The target is the crossover junction endodeoxyribonuclease RuvC from an unclassified cyanobacterium, a member of the enzyme family that resolves Holliday junctions. The site is a largely nonpolar surface formed by several helices and bordered by a strand and loop. The binder is a helical miniprotein of 75 residues.

Target sequence: MDREPIRILGIDPGLERVGFGVVSLLPCGQLVAEDWGVIKTSKKDARPKRLVDIYDAINSLLSQTQPQAVAMEQLFFFRNITTIVPVCEARGAIQMACYQAGFLPVEYTPPQIKLHITGNGRADKTEIQDMVMVLLGLDGRPQPDDAADGLAIALTHAYHVTTTTEAATSLLHA

Starting binder sequence: RRRLLELLAGDADAARYEDAIELFEFQANILGFSAREQEEIARELEEIAREARSEEEFRRRGQRVILRFARRLRQ

Predicted starting complex, target first:
């Protein structure tokens, strides 16, 4: 039939660690966490090799999960420029892999994610992990922290997808 | 059957927080709250809407209501 789950991949960029979460929005309105984890690169490898490893891992993840949408954390205010540069490079590798696979990631700022998940734009990691656990019906807080962030990003996008679809349907019958 | 947006539709204070209530409705649907639970949540959100001085306060307090009801389901 025409009603299939909407699978969303959420990505938390980083050079050493790329968090991800995969959430399906079922036709009944329920959310299911299908997978989550972290992609790690080796500090022993040259920077370009680490970026290729991220690119390859994202391509593999997209092939395995076949999502309908990809969401990613937007670059936001950073205090330390040395921290920003590696994140920007990793984002580039991720965006290239997604684009070649047919996706333009939808981006959400950290405050947007926090606000929509916990109601607090300054929520800490524990608050986010608790709400992720509750909304997805998990037995415990998702581990590692990076994976919980990936799930939170996917959840944020699931909200926006649901809201946009309902608005579009309402306009058709107005 | 009953929806938070419908339950709050006539409330002037709640109208200021429609986007937040839409989020709470989404969460309530995921969590499978009963019609009775949604009525209880709506009453609490009405009270919060009357008291809140900002959208941030409404969202924070409303989210705690959702979490409290979610914990009851797990008991």
């Amino acid at each position: 039939m025409d009603r299939e789950p909407i699978r969303i991949l959420g990505i938390d960029p980083g050079l050493e660690r790329v968090g991800f979460g995969v959430v399906s929005l079922l036709p009944c309105g329920q959310l299911v966490a299908e997978d989550w984890g972290v992609i790690k690169t080796s500090k022993k490898d040259a920077r370009p090799k680490r970026l290729v490893d991220i690119y390859d891992a994202i391509n593999s993840l997209l092939s395995q999960t076949q999502p309908q949408a990809v969401a990613m954390e937007q670059l936001f205010f950073f205090r330390n420029i040395t921290t920003i540069v590696p994140v920007c490079e990793a984002r580039g590798a991720i965006q290239m892999a997604c684009y070649q696979a047919g996706f333009l990631p939808v981006e959400y700022t950290p405050p947007q994610i926090k606000l929509h998940i916990t109601g607090n734009g300054r929520a800490d990691k524990t608050e986010i992990q608790d709400m992720v656990m509750v909304l997805l019906g998990l037995d415990g807080r998702p581990q590692p922290d990076d994976a919980a962030d990936g799930l939170a990003i996917a959840l944020t996008h699931a909200y926006h997808v649901t809201t946009t679809t309902e608005a579009a349907t309402s306009l058709l019958h107005a | 059957r009953r929806r938070l947006l419908e339950l709050l539709a006539g409330d002037a204070d709640a109208a200021r927080y429609e986007d937040a209530i839409e989020l709470f409705e989404f969460q309530a649907n995921i969590l499978g709250f009963s019609a009775r639970e949604q009525e209880e949540i709506a009453r609490e959100l009405e009270e919060i809407a009357r008291e809140a001085r900002s959208e941030e306060e409404f969202r924070r307090r409303g989210q705690r209501v959702i979490l409290r009801f979610a914990r009851r389901l797990r008991q």

Initially, the binder's second helix presents Leu23, Phe26, Gln27, Ile30 and Leu31 to RuvC, while its fourth contributes Arg59, Gln63 and Leu67. Each design is made from, and compared with, the best so far, called the template. Every structure and binding outcome described here is computed rather than measured.

## Design 1: Ile30Ala

Ile30Ala, placed in the second helix, shifts predicted binding very favorably. Alanine keeps isoleucine's contact with target Leu31 and gains a backbone-to-backbone hydrogen bond with target Gly29. The smaller side chain probably lets the two main chains approach closely enough to pair. This design becomes the template.

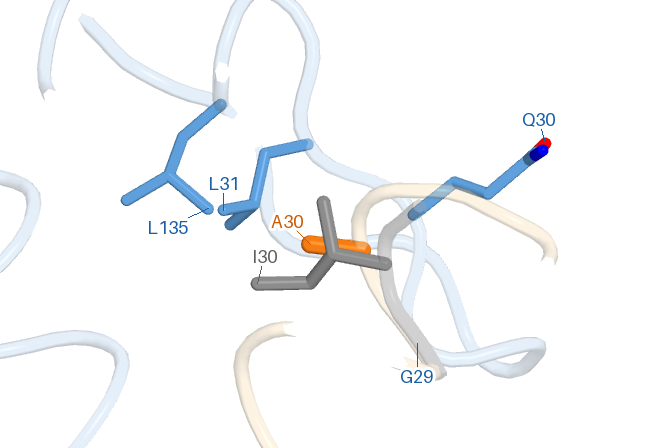
Ile30Ala, with the old side chain in gray, the new in orange, and target Gly29, Gln30, Leu31 and Leu135 in blue. Each close-up shows one of several predicted models, with close polar atoms joined by dashes; the description keeps to bonds found in a majority of the models.

## Design 2: Gly32Gln

For Gly32Gln, the computed verdict is a gain. The loop glycine only grazes target Gln30, whereas glutamine rests against target Cys28 and Gln30 and hydrogen-bonds to the Cys28 backbone. Its amide side chain appears to extend the interface along this edge of the site. The mutation is carried forward.

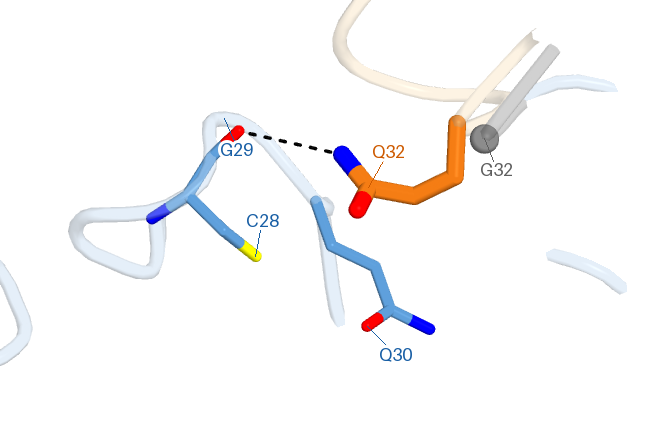
Gly32Gln beside target Cys28, Gly29 and Gln30.

## Design 3: Arg1Gln, Glu22Pro, Glu25Gln and Ala35Pro

When Arg1Gln, Glu22Pro, Glu25Gln and Ala35Pro are introduced together, predicted binding improves. Glu25Gln removes a negative charge near target Glu166, which may relieve repulsion. Binder Pro22 brushes target Tyr159 and Thr163 just as glutamate does, position 35 stays clear of the target, and positions 1 and 32 no longer lean on target Cys28. No mutation can be credited individually, and all four enter the template.

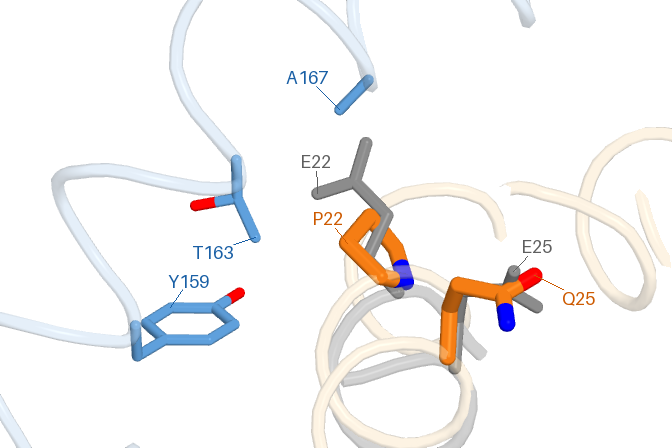
Glu22Pro and Glu25Gln with target Tyr159, Thr163 and Ala167.

## Design 4: Ala9Arg, Phe26Val, Ala30Thr and Leu31Ile

The variant carrying Ala9Arg, Phe26Val, Ala30Thr and Leu31Ile is modelled as a far weaker binder, and its pose changes. Binder Phe26 lies against target Leu31, Ala158, Tyr159 and Thr162, but valine meets only Gly29. Binder Thr30 lacks the backbone bond and sits against target Leu136. Ile31 preserves contact with target Val134 and Leu135, and Arg9 finds no stable partner. Losing the ring and the bond plausibly matters, although the effects cannot be separated. The template is unchanged.

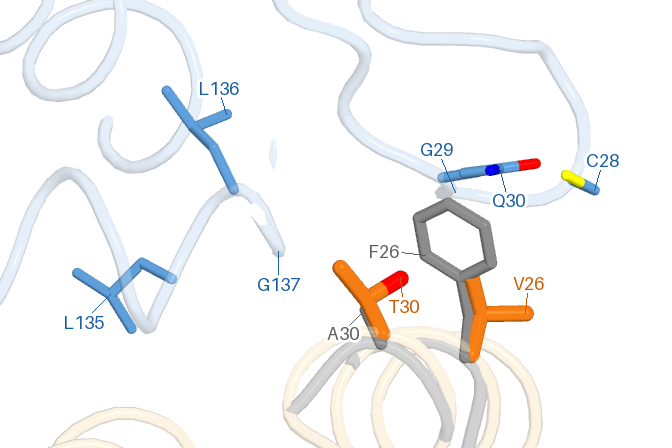
Phe26Val and Ala30Thr, with the old binder superimposed on the new pose, near target Gly29, Leu135 and Leu136.

## Design 5: Phe26Leu

Phe26Leu on its own shifts predicted binding very unfavorably and is discarded. The variant cannot be placed reliably on RuvC, so there are no new contacts to interpret. Leucine is hydrophobic, but may lack the breadth with which phenylalanine bridges the target's strand and helix.

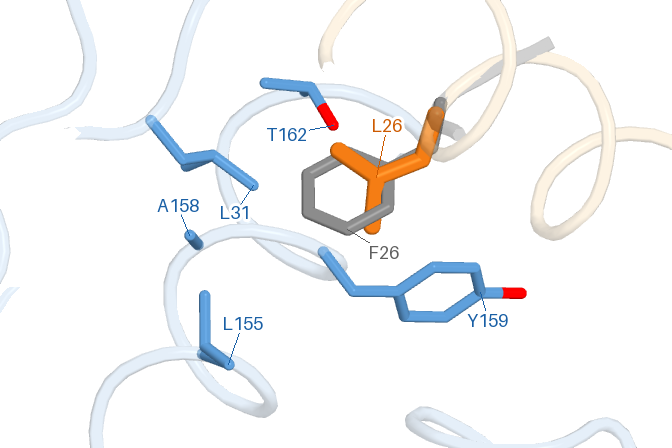
Phe26Leu with target Leu31, Leu155, Ala158, Tyr159 and Thr162.

## Design 6: Glu56Gln

The prediction for Glu56Gln is neutral. In the fourth helix, glutamate makes no lasting target contact and glutamine merely skims target Asn120, so this charge seems unimportant. The template retains glutamate.

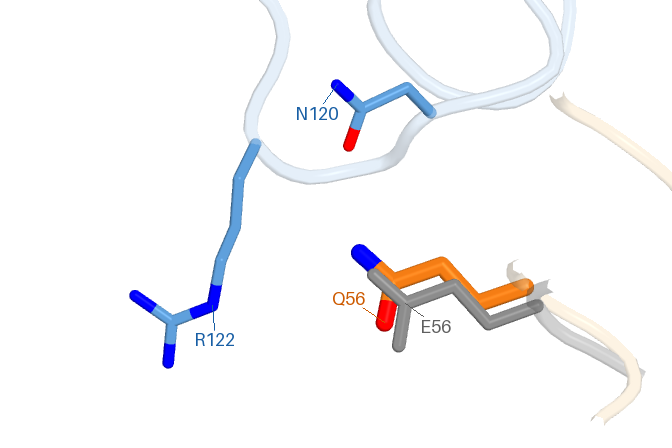
Glu56Gln near target Asn120 and Arg122.

## Design 7: Pro22Ala, Leu23Trp, Ala30Ile and Pro35Ser

When Pro22Ala, Leu23Trp, Ala30Ile and Pro35Ser are introduced, predicted binding declines sharply. Trp23 keeps leucine's contacts with target His116 and Tyr159, adds Ile117 and bonds to the His116 backbone, while positions 22 and 35 remain peripheral. Ile30 reaches target Leu135 but forfeits the bond to Gly29. Binder Gln27 also loses its hydrogen bond to the target Ile117 backbone, and binder Asn29 its contact with target Gly29. Design 1 makes the restored isoleucine a likely contributor, without excluding the others. None is kept.

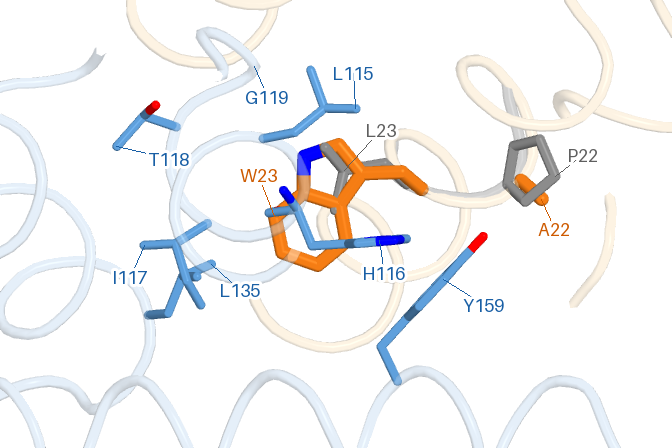
Leu23Trp and Pro22Ala with target residues including His116, Ile117 and Tyr159.

## Design 8: Ala9Ser

The Ala9Ser variant, modelled with RuvC, seems no different as a binder and is not adopted. Neither residue engages the target steadily from this loop, which probably explains why the added hydroxyl matters little.

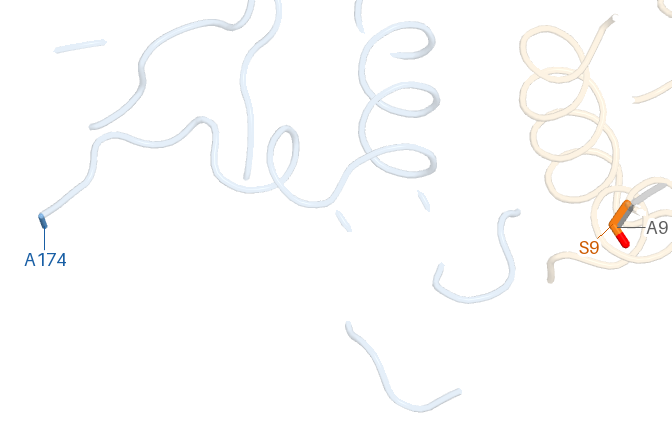
Ala9Ser with target Ala174.

## Design 9: Ala30Leu

Ala30Leu, placed in the template, moves predicted binding strongly for the worse. Leucine touches target Gln30, Leu31 and Leu135, and binder Gln32 gains a hydrogen bond to target Gln30. However, the backbone bond to target Gly29 disappears, and binder Phe26 and Asn29 part from target Leu31 and Gly29, respectively. The extra bulk seems to wedge the helix away from the strand, so alanine stays.

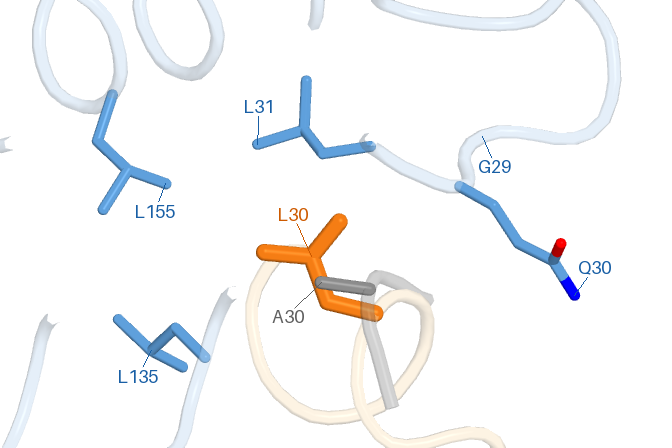
Ala30Leu among target Gly29, Gln30, Leu31, Leu135 and Leu155.

## Design 10: Glu18Ala

Glu18Ala receives a neutral computed verdict. Although position 18 belongs to the second helix, neither side chain holds a target contact, so truncation apparently costs the interface nothing. The template stands.

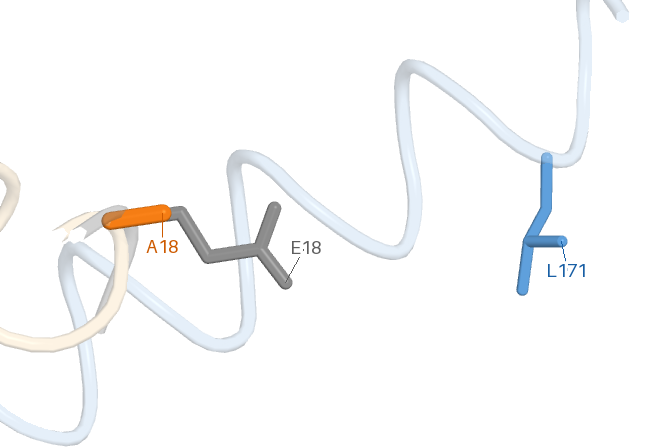
Glu18Ala with target Leu171.

## Design 11: Phe26Trp

When Phe26Trp is introduced, predicted binding declines. Tryptophan retains phenylalanine's partners, adds target Leu135 and hydrogen-bonds to target Thr162. Yet target Gly29 loses both its bond to binder Ala30 and its contact with binder Asn29. The larger ring probably fits at the expense of the neighboring backbone pairing, and it is not retained.

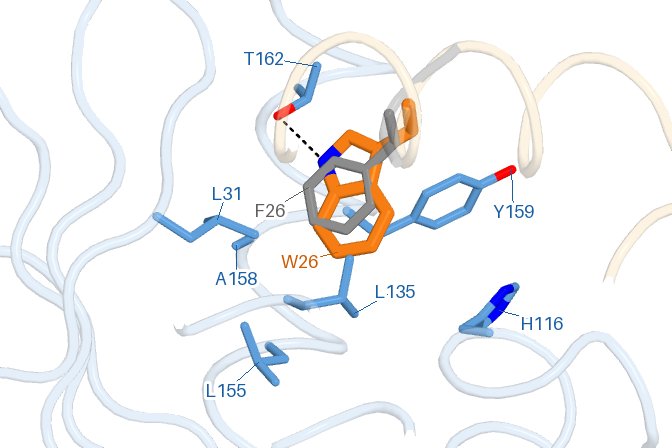
Phe26Trp with target residues including Leu31, Leu135, Tyr159 and Thr162.

## Design 12: Phe26Ile

The modelled Phe26Ile variant appears to be a much weaker binder and is set aside. Isoleucine holds target Tyr159 and Thr162 but misses Leu31 and Ala158. The backbone bond of binder Ala30 is lost, as is the packing of binder Gln32 against target Gln30. As with leucine, a branched aliphatic group seems a poor substitute for the flat ring.

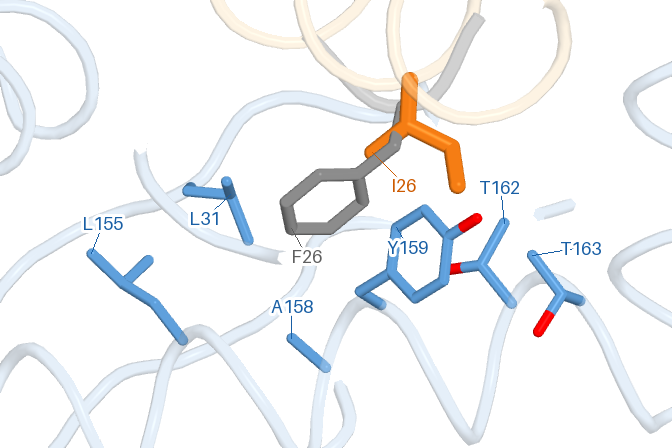
Phe26Ile with target residues including Leu31, Ala158, Tyr159 and Thr162.

## Design 13: Leu67Met

Leu67Met leaves predicted binding about where it is. Both side chains cover target Met131 and Val134 from the fourth helix, suggesting that this patch accepts either similarly sized hydrophobic residue. A new contact between binder Gln1 and target Cys28 brings no evident benefit, and leucine remains.

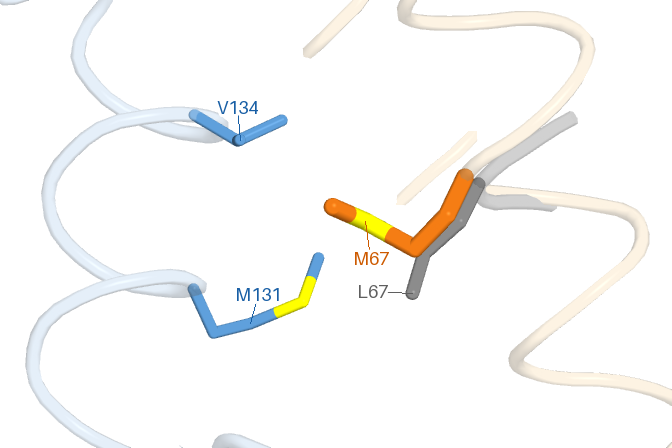
Leu67Met beside target Met131 and Val134.

## Design 14: Ala30Arg

For Ala30Arg, the predicted result is a large loss. Arginine contacts target Leu31 and Gly29 and hydrogen-bonds to the latter's backbone, but the pairing between main chains is gone. Binder Phe26 and Asn29 lose the same contacts as with Ala30Leu, although binder Gln27 gains target Met131. Since charged and nonpolar replacements fare alike, size is the likely problem. The template keeps alanine.

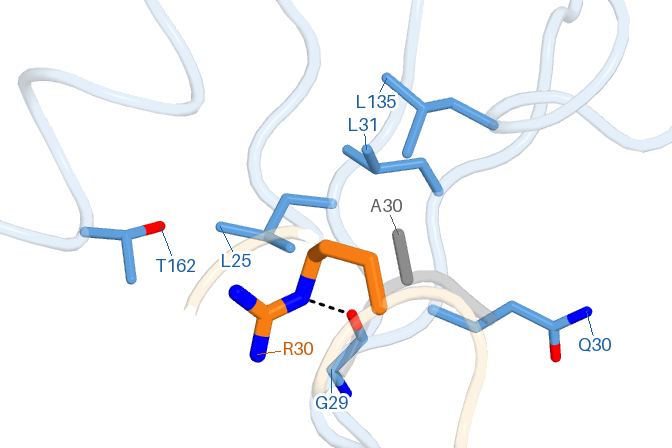
Ala30Arg with target residues including Gly29, Gln30 and Leu31.

## Design 15: Asn29Leu

With Asn29Leu introduced into the second helix, modelled binding declines. Asparagine sits against target Gly29, whereas leucine only brushes target Cys28, Gly29 and Gln30. A compact polar amide may suit this stretch of backbone better, and asparagine is kept.

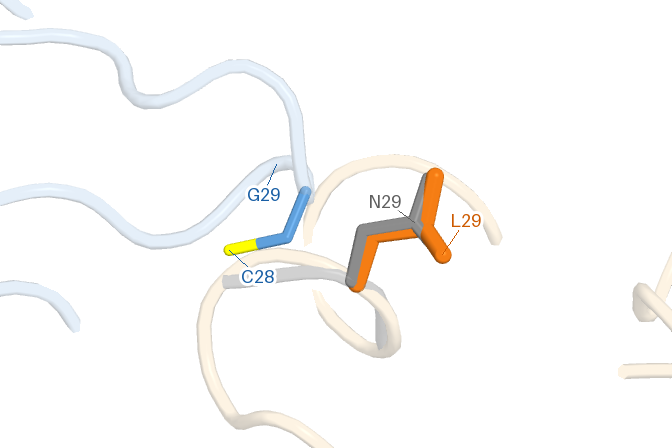
Asn29Leu near target Cys28 and Gly29.

## Design 16: Arg2Lys, Gly10Ser, Gln32Asn and Arg74Lys

The variant combining Arg2Lys, Gly10Ser, Gln32Asn and Arg74Lys is predicted to bind much like the template, which it does not replace. Lys2 trades a salt bridge with target Glu166 for a glancing contact with Thr169. The shorter Asn32 still meets target Gln30 but lacks the bond to Cys28. Lys74 gives up a marginal contact with target Val134, and position 10 remains unengaged. The contacts do not explain why these losses cost so little.

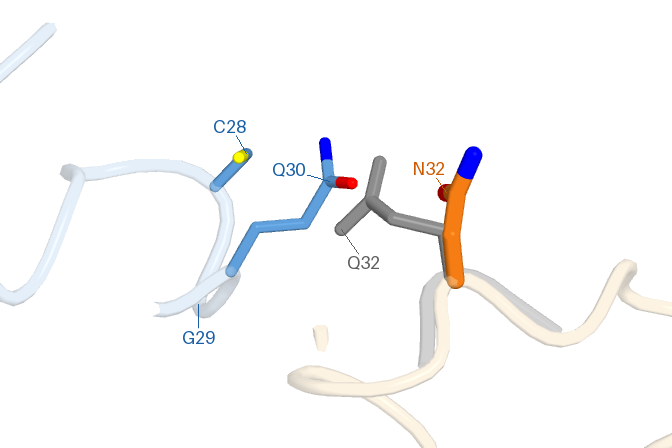
Gln32Asn beside target Cys28, Gly29 and Gln30.

## Design 17: Gln63Tyr

Gln63Tyr, placed in the fourth helix, shifts predicted binding unfavorably and is rejected. Tyrosine maintains glutamine's contact with target Thr118 and adds Met131, so the contacts alone do not account for the decline. The rigid ring may be harder to accommodate.

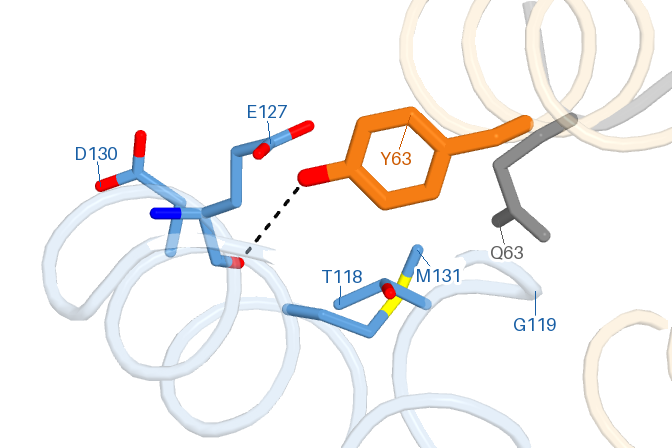
Gln63Tyr with target Thr118, Gly119, Glu127, Asp130 and Met131.

## The resulting binder

The best overall is Design 3, which carries Arg1Gln, Glu22Pro, Glu25Gln, Ile30Ala, Gly32Gln and Ala35Pro. Its interface is confidently modelled, and it is predicted to bind far better than the starting design.

Final binder sequence: QRRLLELLAGDADAARYEDAIPLFQFQANALQFSPREQEEIARELEEIAREARSEEEFRRRGQRVILRFARRLRQ

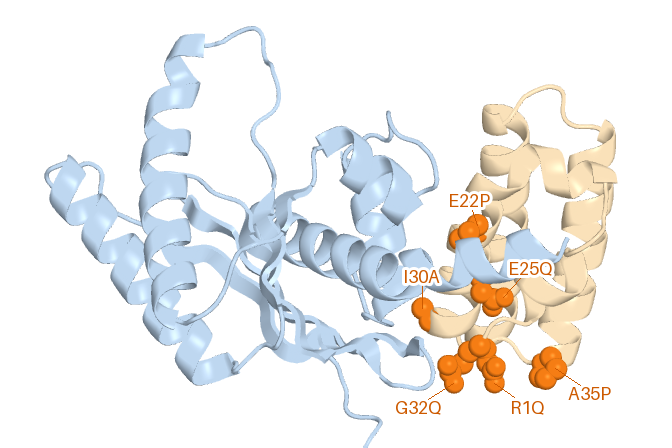
The final complex, with RuvC in pale blue, the binder in pale orange and side chains that differ from the start as orange spheres.

The predictions favor, above all, phenylalanine at binder position 26 and alanine at 30. The ring spans target Leu31, Ala158, Tyr159 and Thr162, while the small side chain appears to permit backbone pairing with target Gly29. Nearby, they favor polar amides: asparagine at 29 and glutamine, or possibly asparagine, at 32. Binder Leu23, Leu31 and Leu67 supply nonpolar packing, with methionine tolerated at 67. Gln27 bonds to the target backbone, and glutamine is preferred to tyrosine at 63. Avoiding negative charge near target Glu166 may help, though that change is never tested alone.

The changes to avoid are added bulk at position 30 and either aliphatic side chains or a larger ring at 26. In these models, extra contacts do not compensate for losing the close backbone fit at the edge of the site.